Engineer: The target is the bacterial hydrogenase assembly protein HypC: MCLAVPSKIIKIKDSFATVEIDGVRKKASIMLLDDVKINDYVIVHAGFAISKLDKEIARQTIQDMRDMLEFNDKKNNAIKS

The starting nanobody, numbered sequentially along its chain, is: QVQLVESGGGLVQPGGSLRLSCAASGFTFSDYIMTWVRQAPGKGPEWIATIIESGHTGYADSTKGRFTISRDNAKNTLYLQMTSLKPEDTALYYCARIAEGEDGGTSEEYRGPGTQVTVSS

Analyst: All structures and binding effects here are a model's predictions, presumably reasonable but not measured.

Engineer: What happens with binder mutations T50W, H56V and G58Y in CDR2, plus I98Y in CDR3?

Analyst: Predicted affinity is lower than the start's. Originally, binder T50 rests against target M31, L32 and F48, and binder I98 also meets F48. Aromatics may crowd that patch, but the candidate has no reliable pose to confirm it.

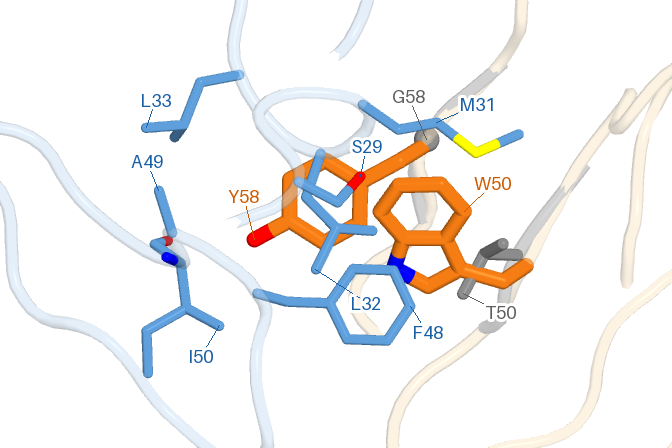
T50W and G58Y overlaid on the earlier pose near target M31, L32 and F48, with old side chains gray, new ones orange and target residues blue. Throughout, dashed lines are the polar contacts of just the one model drawn; the text counts only contacts that most of the models share.

Engineer: Back on the start, how about I33V in CDR1 with E100D in CDR3?

Analyst: The pair lowers predicted affinity. Both shorten side chains that touched the target, I33 at target F48 and E100 at target A46. Lost reach is plausible, though the new placement is uncertain.

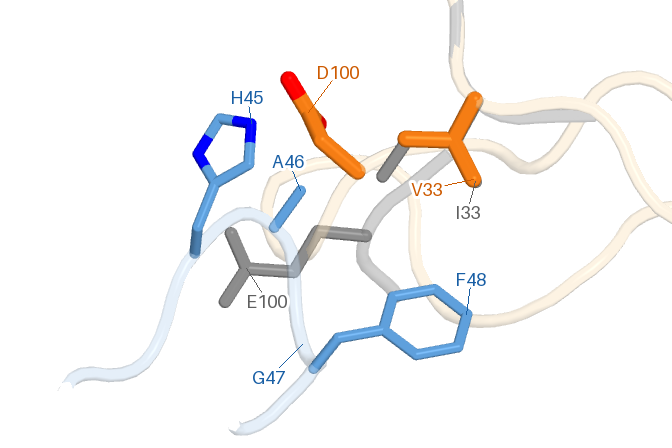
I33V and E100D overlaid on the earlier pose beside target A46 and F48.

Engineer: And H56M with D103S in CDR3?

Analyst: Predicted affinity is higher, making this the running best. Binder H56 hydrogen-bonded to the backbone of target L32 and I50; methionine packs against those residues instead, which may suit their greasy side chains. Binder position 103 only grazes target K26 and K27 either way. Neither mutation is tested alone.

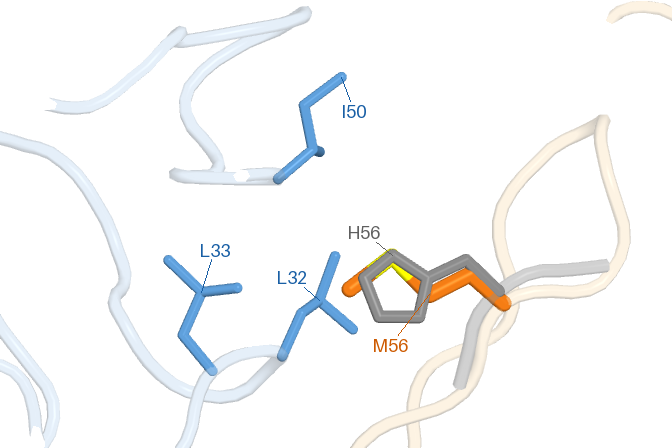
H56M beside target L32 and I50.

Engineer: What if we add F29I in CDR1, M56L, and T106P in CDR3?

Analyst: Predicted affinity rises again, and all three carry forward. Proline keeps threonine's contacts with target G47 and F48 and adds target F16 and S29, perhaps also stiffening the loop. Binder L56 packs as methionine did, and position 29 has no stable target contact. Elsewhere, binder I52 reaches target I50, and binder E100 gains a salt bridge to target K26.

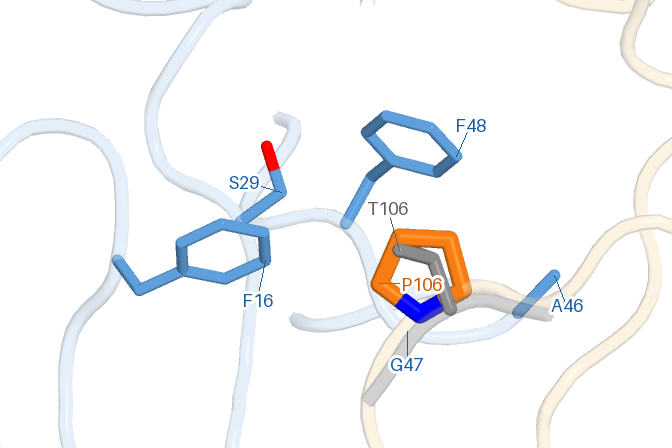
T106P among target F16, S29, G47 and F48.

Engineer: How does L56Y fare with G104D and G105L in CDR3?

Analyst: Its predicted affinity is much lower. Tyrosine hydrogen-bonds to the backbone of target L32 but leaves target I50. Binder D104 contacts target K26 and A28, while binder L105 trades glycine's backbone hydrogen bond to target K27 for packing against target F16, K27 and A28. Binder E100 loses its salt bridge and its contact with target A46, so the gains may come at the expense of better interactions.

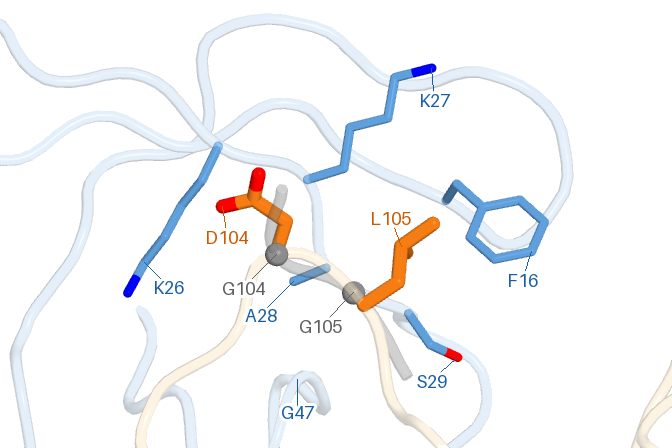
G105L and G104D near target F16, K26, K27 and A28.

Engineer: What about T57Y and G58N in CDR2?

Analyst: Predicted affinity drops sharply. Binder position 57 still only brushes target L32. Asparagine, unlike glycine, hydrogen-bonds to target M31's backbone and leans on L32. However, binder L56 loses target L32 and binder I52 loses target I50, suggesting that the added bulk displaces its neighbours.

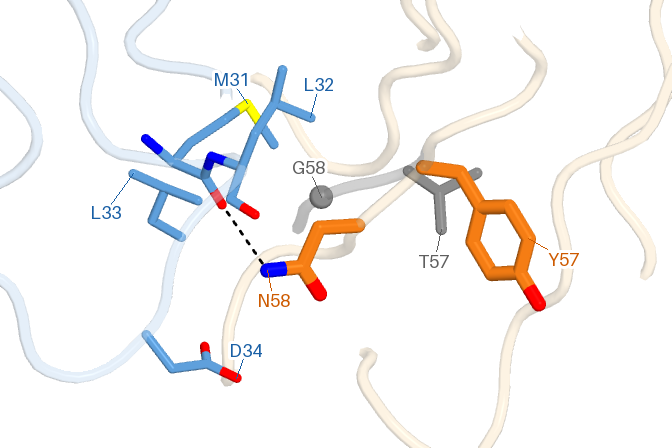
G58N and T57Y beside target M31 and L32.

Engineer: Suppose we combine I29F, I33V, I52L and S103D.

Analyst: Predicted affinity is essentially unchanged, so the running best stays. Binder V33 keeps target F48 and exchanges target H45 for A46. Binder L52 picks up target L32 as binder L56 lets it go, and binder D103 makes a backbone hydrogen bond with target K27. Binder F29 has no lasting contact. Gains and losses may cancel.

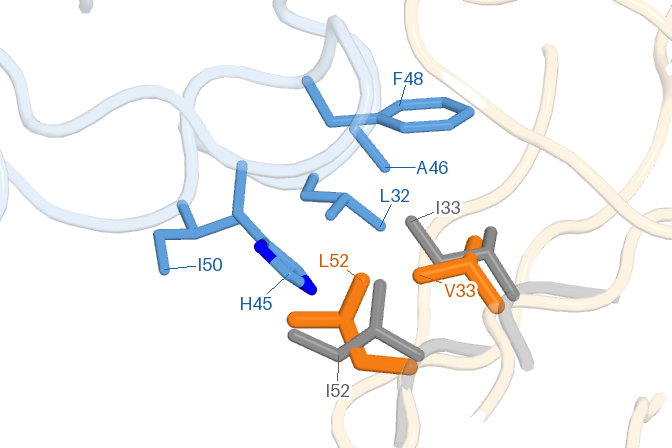
I33V and I52L near target L32, A46, F48 and I50.

Engineer: And E53D and G58I in CDR2, with A99S and S103R in CDR3?

Analyst: This candidate is far lower in predicted affinity and cannot be placed reliably. Binder E53 hydrogen-bonded to target H45, which aspartate may struggle to reach. The other positions made only glancing contact, though arginine would bring positive charge near target K26 and K27.

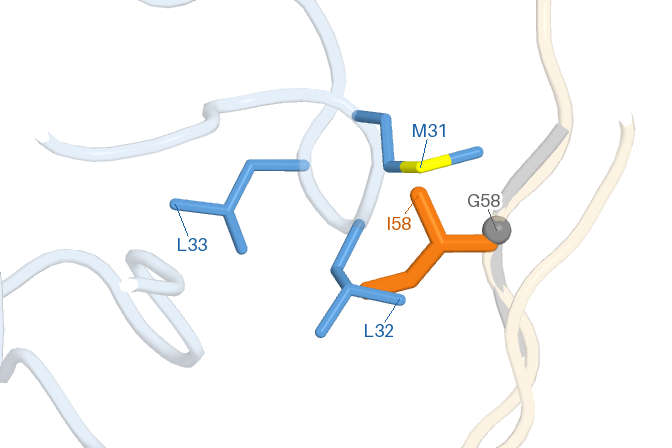
G58I overlaid on the earlier pose near target M31 and L32.

Engineer: What do L56Y, G58Y, E100R and G104D do?

Analyst: They lower predicted affinity greatly. Arginine cannot replace binder E100's salt bridge to target K26, and two tyrosines may crowd target L32, where leucine fitted. Without a trustworthy pose, both explanations are inferences.

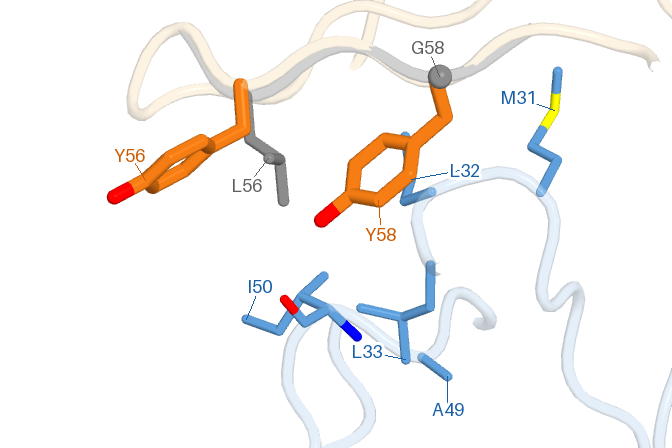
L56Y and G58Y overlaid on the earlier pose near target M31, L32 and I50.

Engineer: How about E53M, I98L, A99V and S103T?

Analyst: Predicted affinity falls a long way. Methionine still lies against target H45 but lacks glutamate's hydrogen bond, and binder L56 loses target I50. The three CDR3 positions keep similar contacts, so the CDR2 losses are a plausible cause.

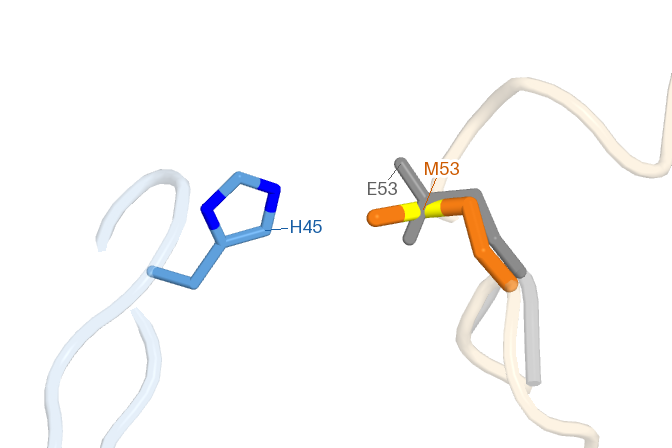
E53M beside target H45.

Engineer: What comes of T50I, T57W and G105H?

Analyst: Much lower predicted affinity, with no dependable pose. Binder T50 sat against target M31, L32 and F48, and binder T57 skimmed L32; larger residues may not fit there. Histidine could also disturb the backbone hydrogen bond between binder G105 and target K27.

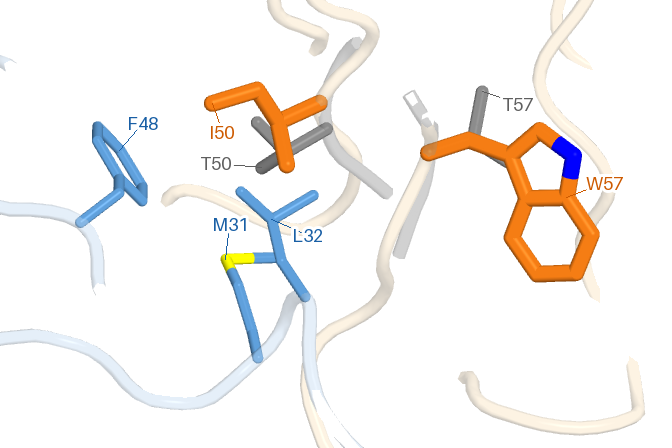
T50I and T57W near target M31, L32 and F48.

Engineer: And G105H alongside E53Q and G58I?

Analyst: Here too, predicted affinity is far lower and the placement unclear. Glutamine removes the charge beside target H45, and the binder glycines near target L32 and K27 both acquire side chains. Those spots may need glycine's small size or backbone freedom.

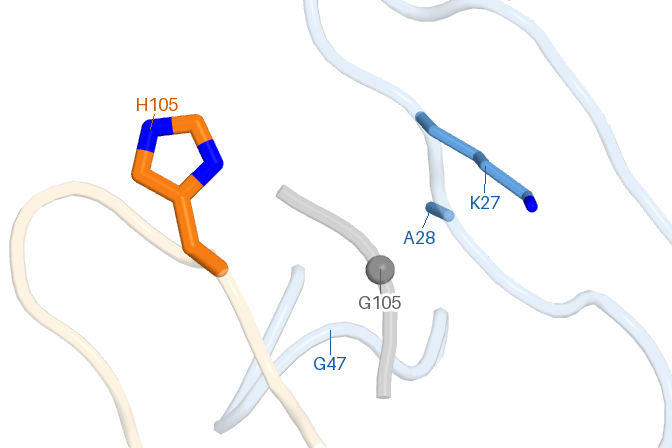
G105H overlaid on the earlier pose beside target K27, A28 and G47.

Engineer: Where do L56F, Y59F, I98T and E100K land?

Analyst: Far below the running best in predicted affinity. Lysine loses the salt bridge to target K26, as expected for like charges. Binder F56 only skims target L32 and I50, and binder T98 loosens from target F48. Binder position 59 remains marginal, and new packing by binder E102 against target V44 and A46 apparently cannot compensate.

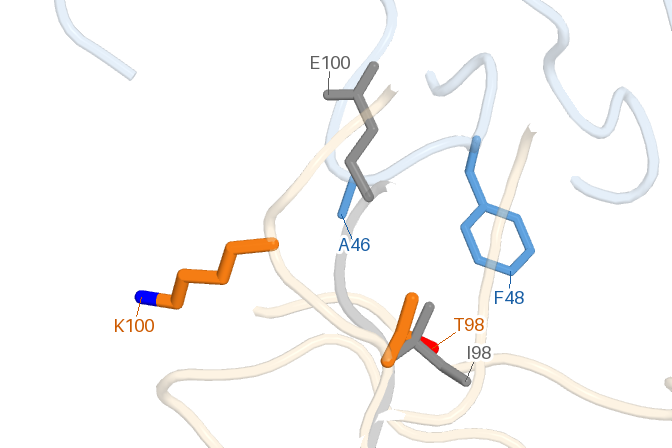
E100K and I98T near target A46 and F48, with the old binder overlaid on the new pose.

Engineer: What about T57D with G58L?

Analyst: Predicted affinity is much lower. Aspartate loses threonine's faint touch on target L32, while leucine settles against that residue. Binder L56 loses L32, however, and binder T50 loses target M31 and F48. As with asparagine, filling position 58 seems to cost neighbouring contacts.

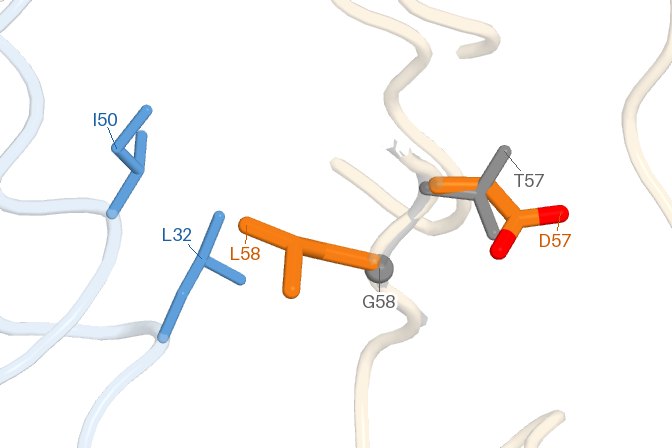
G58L and T57D near target L32 and I50, with the old binder overlaid on the new pose.

Engineer: And I29F, I33V, L56M and A99I?

Analyst: Predicted affinity is higher, and this becomes the running best. Binder V33 shifts from target H45 to A46 while keeping F48, and binder M56 holds target L32 and I50. Binder I99, like alanine, hardly reaches target A46, and binder F29 makes no stable contact. Binder S103 gains a backbone hydrogen bond with target K27, but binder T50 and I98 loosen from target M31 and F48, respectively. The contacts don't clearly explain the gain.

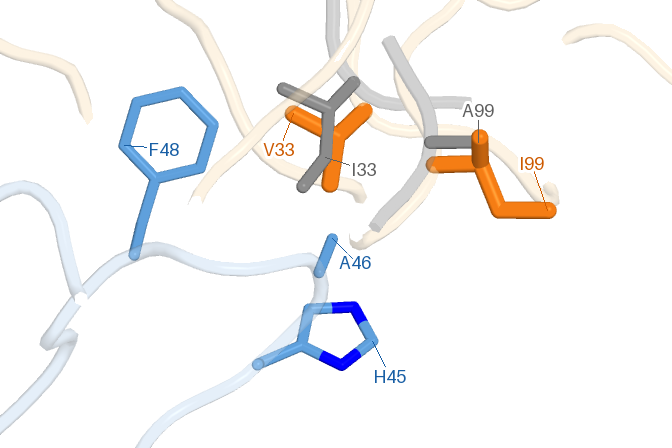
I33V and A99I near target H45, A46 and F48.

Engineer: From there, what do I98L and E100M give?

Analyst: A steep fall in predicted affinity. Leucine restores packing against target F48, and methionine keeps target A46 and G47, but the salt bridge to target K26 disappears and binder V33 loses A46. Packing probably cannot substitute for that charge pair.

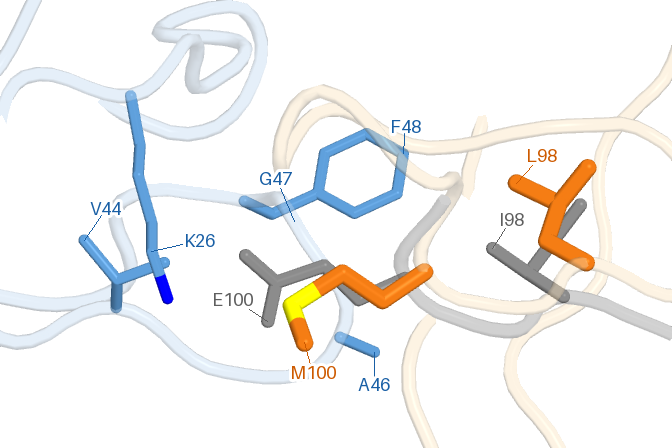
E100M and I98L near target K26, A46, G47 and F48.

Engineer: Which candidate is best overall?

Analyst: The one carrying I33V, H56M, A99I, D103S and T106P, with far higher predicted affinity than the start and a moderately confident interface: QVQLVESGGGLVQPGGSLRLSCAASGFTFSDYVMTWVRQAPGKGPEWIATIIESGMTGYADSTKGRFTISRDNAKNTLYLQMTSLKPEDTALYYCARIIEGESGGPSEEYRGPGTQVTVSS

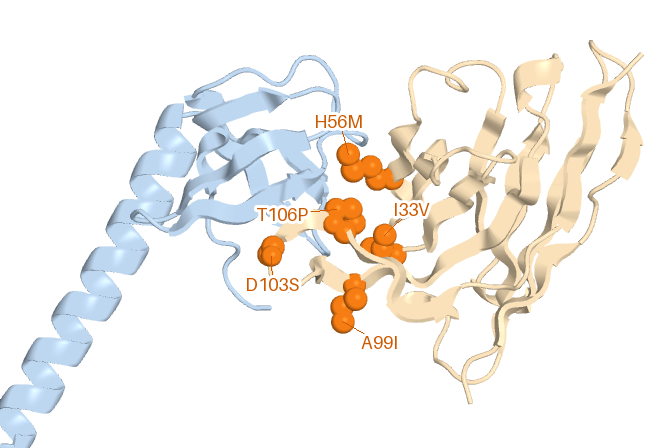
The whole final complex, with the target pale blue, the binder pale orange and side chains that differ from the start as orange spheres.

Engineer: So what does this target want from a binder?

Analyst: The predictions favor hydrophobic packing around target F48, supplied by binder V33, framework W47, T50 and P106, plus methionine or leucine at binder position 56 against target L32 and I50. Around that core they favor polar partners: binder E100 with target K26, binder E53 with target H45, binder K64 with target D34, and the backbone of binder S103 and G105 with target K27.

They disfavor aromatics such as tyrosine or phenylalanine at binder position 56, enlarging T50, replacing E53 or E100, and adding side chains at G58, G104 or G105. Because the mutations come in groups, each preference is an inference, but new contacts repeatedly fail to raise predicted affinity when neighbouring ones are lost.